# Side-chain changes in a minibinder for an anti-sigma factor antagonist

The site on this anti-sigma factor antagonist from Promicromonosporaceae poses a problem of mixed chemistry. Its helices and loops set nonpolar side chains among serines, a glutamine, an arginine and several acidic residues. Covering such a surface displaces water from polar and nonpolar groups alike, and a binder has to make that exchange worthwhile.

Target sequence: MDHDSSSDPGPNSGIASRTTEEATVLTLWGEVDAALREAASDAMAALAGRGTAHPIVLDTRDVTFIDSSGVAFILQVYMLGQETGTSVSLYQPSEAVAEVLEMVGMGGRIPLAEAEPAGRAG

Starting binder, 66 residues: SQAIVDRLDAERRRLYEQYRKAKAAGSEEAKRLREILTPLLRFIVAGTLRAEAEYAEAKRLGLPTN

Modelled complex:
Amino acid sequence: MDHDSSSDPGPNSGIASRTTEEATVLTLWGEVDAALREAASDAMAALAGRGTAHPIVLDTRDVTFIDSSGVAFILQVYMLGQETGTSVSLYQPSEAVAEVLEMVGMGGRIPLAEAEPAGRAG
Amino acid sequence: SQAIVDRLDAERRRLYEQYRKAKAAGSEEAKRLREILTPLLRFIVAGTLRAEAEYAEAKRLGLPTN
């Protein structure tokens, strides 16, 4: 799974967004930490600047570690959805993601997406 | 400050790794580690959200953010 990572050692970690006819999909992978702050900020700005008429799906199945900046990003996306009336769901959260969300009191509060988000891995 | 948050997140990473191992082993240590990790993570996340709001405001005002 290769993603744009312009200033880091390689494509092993990242945050990317894409818009499909069904949803805006935010894909997080690898070690999601403060090194990804610019990518997270860009994704948030894109969401806020365009408004979100479509559901937002957080695809976190490939996250192997997540720190407070990654959790904050997920919470900011969720809060944006609440503020704008846009649904936000998690697709196959990794164990790392599921556990930290439970620890911050968000266990079960972000609904699970059941269908794989549209979009092709190359 | 952000430096303090980063240091605390590094310590949380170490404790989380211990927690995962203890949980996989069925060790009662997992319960103790979770009791430490939960308030630590909540504290760090609150600090991070505040820092991100300050960064976004500086960008909006055109102040240096590098």
């Amino acid at each position: 799974m290769d993603h744009d990572s312009s200033s880091d050692p390689g494509p092993n970690s990242g945050i990317a967004s894409r818009t499909t006819e069904e949803a805006t999909v935010l894909t997080l992978w690898g070690e999601v930490d403060a090194a990804l702050r610019e990518a997270a900020s860009d994704a948030m700005a894109a969401l806020a600047g365009r408004g979100t008429a479509h559901p937002i799906v957080l695809d976190t199945r490939d996250v192997t570690f997540i720190d407070s900046s990654g959790v904050a990003f997920i919470l900011q996306v969720y809060m944006l959805g609440q503020e704008t009336g846009t649904s936000v769901s998690l697709y196959q959260p990794s164990e790392a993601v599921a556990e930290v969300l439970e620890m911050v009191g968000m266990g079960g509060r972000i609904p699970l997406a059941e269908a794989e988000p549209a979009g092709r891995a190359g | 400050s952000q430096a303090i948050v980063d240091r605390l997140d590094a310590e949380r990473r170490r404790l989380y790794e211990q927690y995962r191992k203890a949980k996989a082993a069925g060790s009662e240590e997992a319960k103790r580690l979770r009791e430490i990790l939960t308030p630590l993570l909540r504290f760090i996340v609150a600090g991070t959200l505040r820092a991100e709001a300050e960064y976004a405001e500086a960008k909006r005002l055109g102040l240096p953010t590098n």

The structures here are computed models of the complex, and every binding outcome is a prediction drawn from them, not a measurement. Each candidate makes one change to the parent sequence, meaning the best binder up to that point.

Candidate 1. With Q2→Y, the predicted affinity of the binder for the target rises sharply. The glutamine, at the start of binder helix 1, has no lasting contact with the target, whereas the tyrosine lies against target R37. An aromatic ring offers a broad face to an arginine side chain, which plausibly accounts for the gain. Elsewhere, binder R34 gains a salt bridge to target E99, and binder R12 loses its hydrogen bond to the backbone of target I66. Y2 enters the parent sequence.

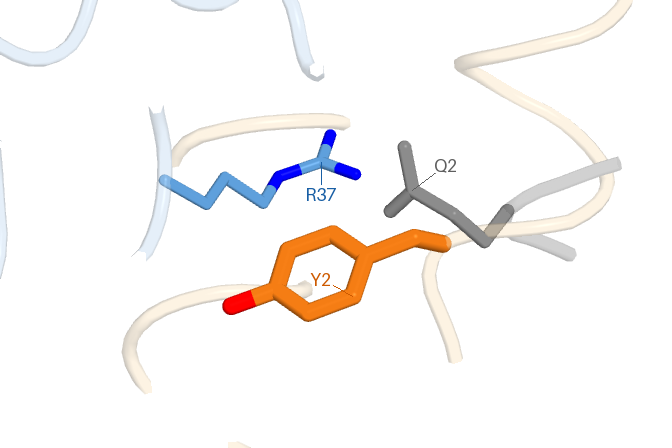
Q2→Y beside target R37, with the old side chain in gray, the new one in orange and the target residue in blue. The close-ups each come from a single predicted structure, whose polar contacts are dashed; the text follows the consensus of the predictions, so the two can differ.

Candidate 2. In the Y19→M variant, the binder's modelled hold on the target is essentially unchanged. The tyrosine in helix 1 rests against target E99 and hydrogen bonds to it. Methionine lacks the hydroxyl and only grazes that glutamate, and the salt bridge from binder K23 to target E99 also disappears. These polar contacts seem to add little on balance, perhaps because water replaces them readily. The parent sequence keeps Y19.

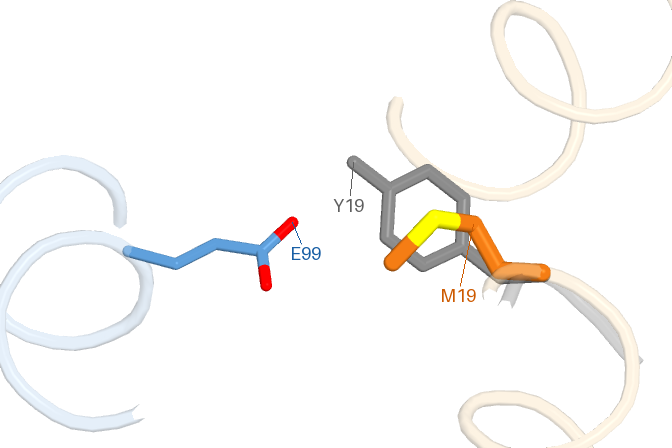
Y19→M, shown with target E99.

Candidate 3. What happens to predicted binding with L49→P is that it goes down steeply. The leucine in binder helix 2 sits against target A72 and Q76, and proline maintains neither contact. Proline also lacks the backbone NH that a helix uses for hydrogen bonding, so local distortion may add to the cost of the lost packing. The bond from binder R12 to the backbone of target I66 returns, but does not make up the difference. L49 stays.

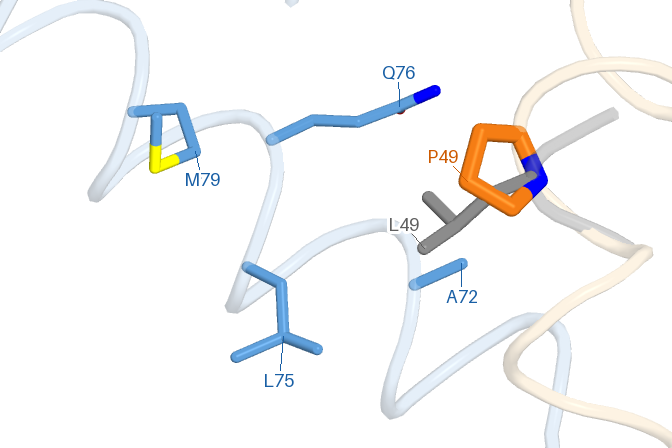
L49→P with target A72, L75, Q76 and M79.

Candidate 4. With R20→V, the computed affinity for the target rises. This helix 1 arginine forms a salt bridge with target E95 in the starting model, but it has no persistent target contact in the current parent sequence, and neither does the valine. The contacts do not explain the improvement. V20 is carried forward alongside Y2.

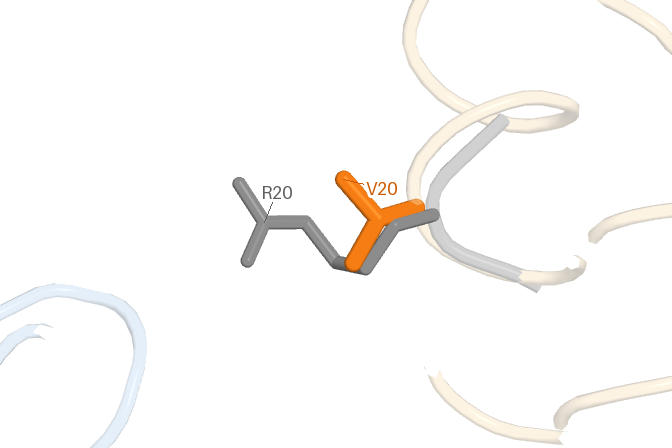
R20→V, with no target residue near enough to be drawn.

Candidate 5. In the D6→Q variant, the binder's predicted hold is much weaker. The aspartate in helix 1 forms a salt bridge with target R37, while the neutral glutamine only brushes target A34. Losing the charge pair is the likely cause, although other contacts shift too. Binder E52 gives up its hydrogen bond to target Q76 and pairs with target R37, binder L41 leaves target S68, and binder R12 regains the backbone of target I66. The change is dropped.

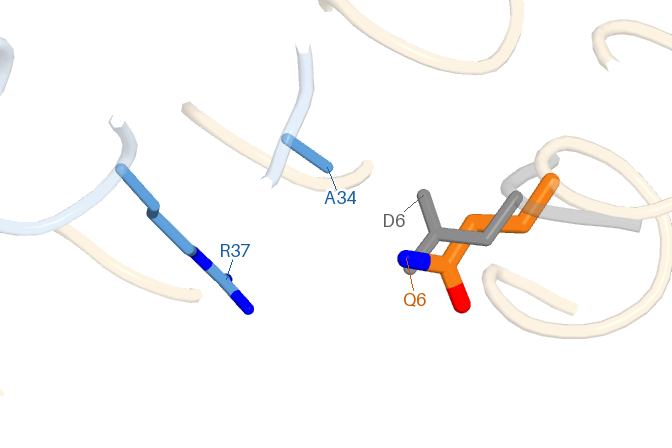
D6→Q near target A34 and R37.

Candidate 6. With R13→S, modelled binding goes down by a wide margin. From helix 1, the arginine forms salt bridges with E31 and D33 in a target loop and lies against target F65. Serine is short and uncharged and keeps none of this, which suggests that the position needs reach, positive charge or both. Binder Y16 also loses contact with target F65, binder K23 with target E95, and binder R34 with target M103. R13 is retained.

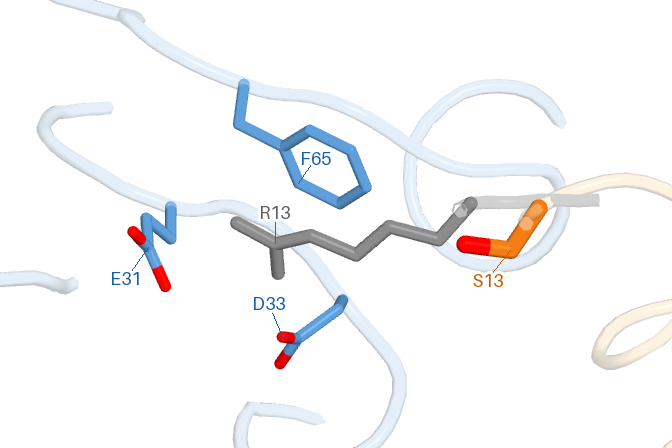
R13→S with target E31, D33 and F65.

Candidate 7. With D6→L, the expected affinity of the binder falls sharply. Leucine generally suits a helix, but it cannot replace the salt bridge to target R37 and finds no stable partner on the target. As with glutamine, binder L41 comes away from target S68 and binder R12 bonds to the backbone of target I66. A polar and a nonpolar replacement both do poorly, pointing to the negative charge as the useful feature. The parent sequence keeps D6.

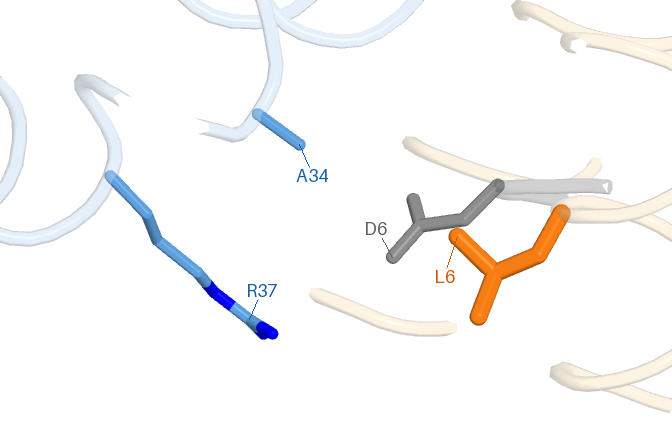
D6→L beside target A34 and R37.

Candidate 8. In the Y2→D variant, the binder's computed hold on the target is far weaker. An acid near target R37 might seem a natural match, yet the aspartate makes no lasting contact, and the tyrosine's packing against that arginine is gone. Binder D6 also loses its salt bridge to target R37, so the ring may help keep the arginine in place. Binder L41 loses target S68, while binder R12 gains its bond to the backbone of target I66 and binder R42 settles against target M103. Y2 stays.

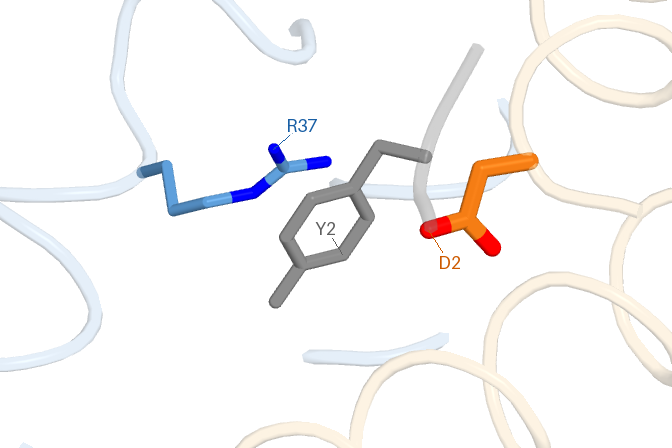
Y2→D, shown with target R37.

Candidate 9. What happens to predicted binding with R42→L is that it stays about level. The arginine in helix 2 donates a hydrogen bond to the backbone of target M103 and leans on target V104. Leucine gives up the bond and preserves the contact with the valine. Nonpolar contact appears sufficient here, whether it comes from leucine or from the carbon chain of arginine. With no clear gain, the parent sequence keeps R42.

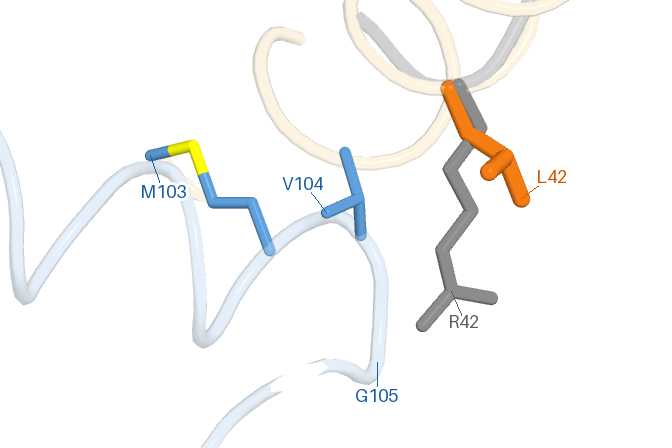
R42→L with target M103, V104 and G105.

Candidate 10. With T48→M, the modelled affinity falls a long way. The threonine in helix 2 hydrogen bonds to target S68 and fits against both that serine and target A72. Methionine touches target S68 and S69, without the hydrogen bond or the alanine contact. Helix 1 is affected as well: binder D9 stops packing against target D67, binder R13 loses its salt bridges to target E31 and D33, and binder R12 picks up a hydrogen bond to target S68. The longer side chain may disturb how both helices sit. T48 is retained.

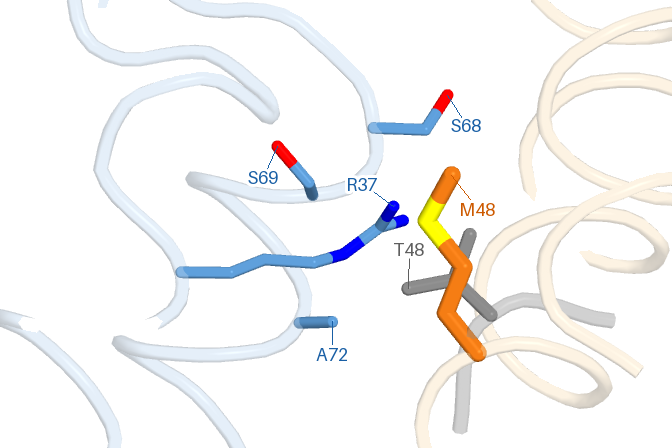
T48→M among target R37, S68, S69 and A72.

Candidate 11. In the T48→V variant, the predicted hold on the target is much weaker. Valine is close to threonine in shape, with a methyl in place of the hydroxyl. It preserves contact with target S68 and A72 and adds target S69, but cannot make the hydrogen bond. Binder R13 also loses target D33, and binder R12 bonds to the backbone of target I66. Bulk alone is thus an unlikely account of position 48, and the missing hydroxyl is the explanation that fits both valine and methionine. The change is dropped.

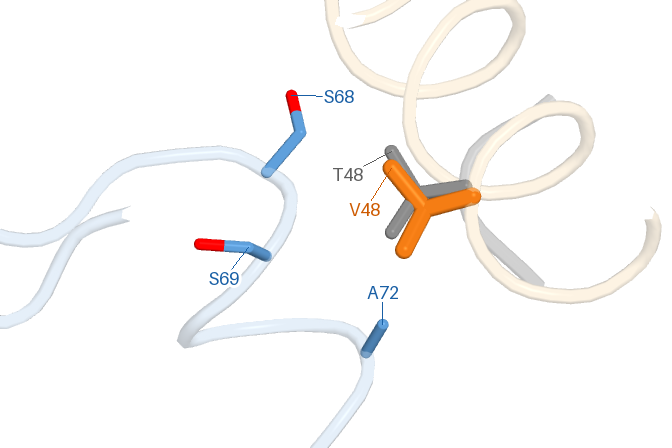
T48→V with target S68, S69 and A72.

Candidate 12. With E52→D, computed binding goes up. The glutamate in helix 2 hydrogen bonds to target Q76. Aspartate keeps the charge and the bond, and also packs against that glutamine. Being one methylene shorter, it may fit more snugly and give up less freedom of motion on binding. D52 joins Y2 and V20 in the parent sequence.

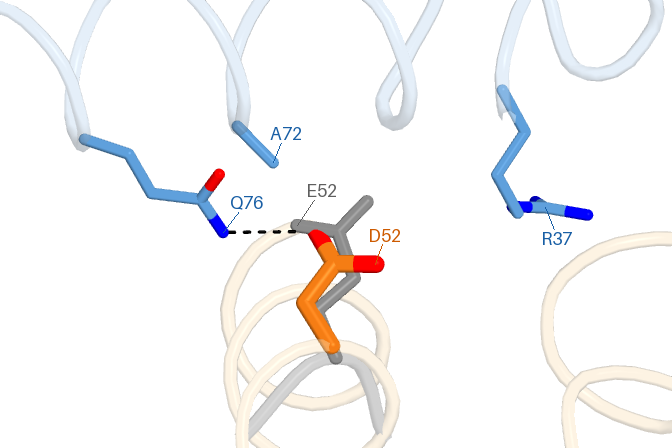
E52→D with target R37, A72 and Q76.

Candidate 13. With R34→Y, the predicted affinity stays roughly where it was. The arginine in helix 2 forms a salt bridge with target E99 and rests on target M103, and tyrosine keeps only the methionine contact. Either the salt bridge is worth little, in line with candidate 2, or the ring's contact with methionine compensates for it. R34 remains in the parent sequence.

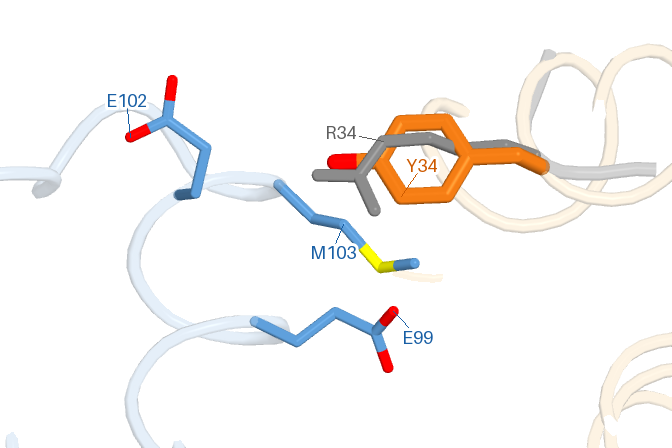
R34→Y near target E99, E102 and M103.

Candidate 14. In the D9→R variant, the binder's modelled hold is far weaker. The aspartate in helix 1 lies against target D67 despite their like charges, and hydrogen bonds to the backbone and side chain of target S68. Arginine forms a salt bridge with target D67, touches target A34 and still bonds to the serine side chain. However, it loses the backbone bond and the packing on that serine, and brings positive charge close to target R37. Binder T48 also loses its bond and packing with target S68. The network around the serine seems to matter more than relieving the apparent repulsion, and D9 stays.

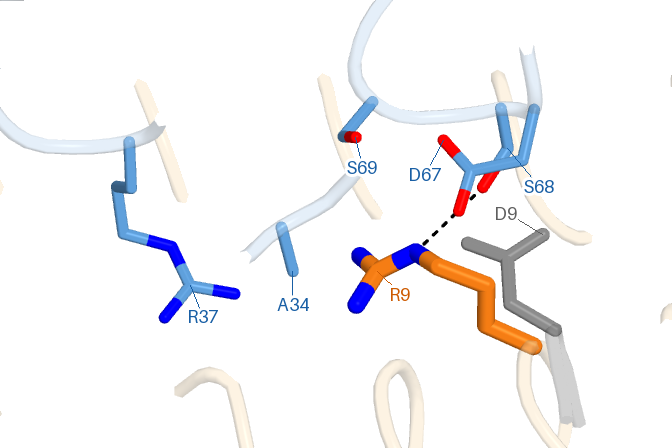
D9→R among target A34, R37, D67, S68 and S69.

Candidate 15. What happens to expected binding with V45→H is that it drops steeply. The valine in helix 2 nestles against target S68 and V71. The larger, more polar histidine contacts target V71, A72 and V104, while binder T48 loses target A72 and binder L49 loses target A72 and Q76. The ring probably props this stretch of helix away from the target, making its own contacts at the expense of its neighbours. V45 is retained.

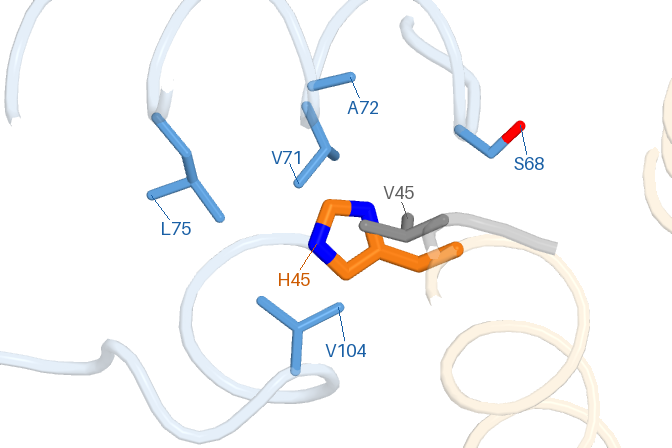
V45→H with target S68, V71, A72, L75 and V104.

Candidate 16. With T48→M, now in the parent sequence carrying D52, the computed affinity again falls sharply. Methionine touches target S68 and S69 but forfeits the hydrogen bond to the former and the contact with target A72. Binder R12 gains a bond to target S68, while binder D9, R13 and Y16 lose contacts with target D67, D33 and F65, respectively. The preference for threonine holds with either acid at binder position 52, and T48 stays.

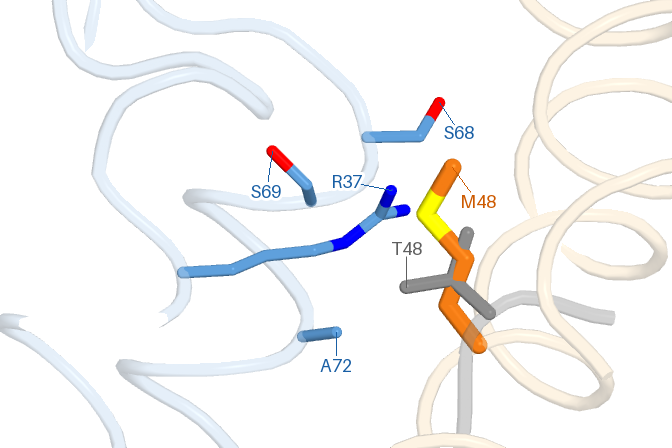
T48→M, shown with target R37, S68, S69 and A72.

Candidate 17. In the D6→L variant of the parent sequence carrying D52, the predicted hold on the target is weaker. The salt bridge to target R37 disappears, and leucine makes only glancing contact with target A34. Binder R13 loses target D33, and binder R12 regains the backbone of target I66. The penalty is smaller than in candidate 7, for reasons the contacts leave unclear, but it again suggests that the charge matters. D6 is kept.

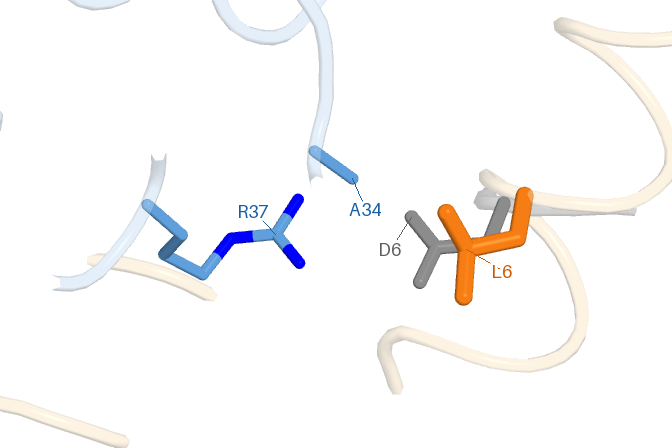
D6→L with target A34 and R37.

The best design overall is candidate 12, which carries Q2→Y + R20→V + E52→D. It is predicted to bind far better than the starting binder, and its interface is modelled with confidence.

Final sequence: SYAIVDRLDAERRRLYEQYVKAKAAGSEEAKRLREILTPLLRFIVAGTLRADAEYAEAKRLGLPTN

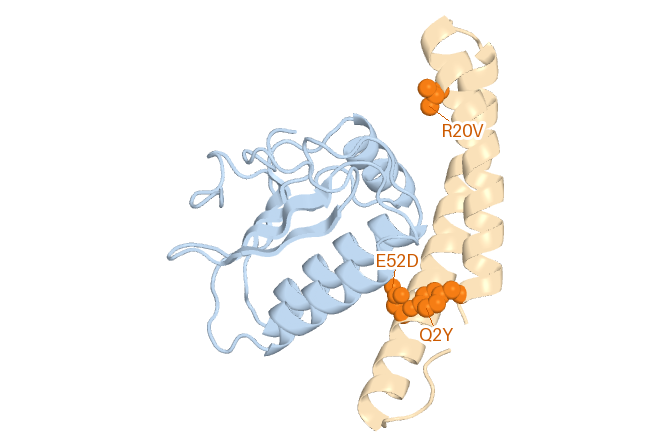
The whole final complex, with the target in pale blue, the binder in pale orange and the side chains from Q2→Y + R20→V + E52→D as orange spheres.

Along binder helix 1, the predictions favor an aromatic ring at position 2 and an acid at position 6, both engaging target R37, and a long, positive side chain at 13 to meet target E31, D33 and F65. Around target S68, they favor short hydrogen-bonding residues, with aspartate at binder position 9 and threonine at 48. On binder helix 2, they favor a compact nonpolar residue at 45, leucine at 49 against target A72 and Q76, and aspartate over glutamate at 52. Binder L41 covers target V100, M103 and V104 in the model, though no candidate tests it.

Binder positions 19, 34 and 42 each tolerate the one replacement tried, and valine is preferred to arginine at 20 without an evident contact. The predictions disfavor removing the charge at binder position 6 or 13, exchanging the ring at 2 for an acid, and reversing the charge at 9 to gain a salt bridge. On helix 2, they argue against a bulky polar ring at 45, loss of the hydroxyl at 48 and proline at 49.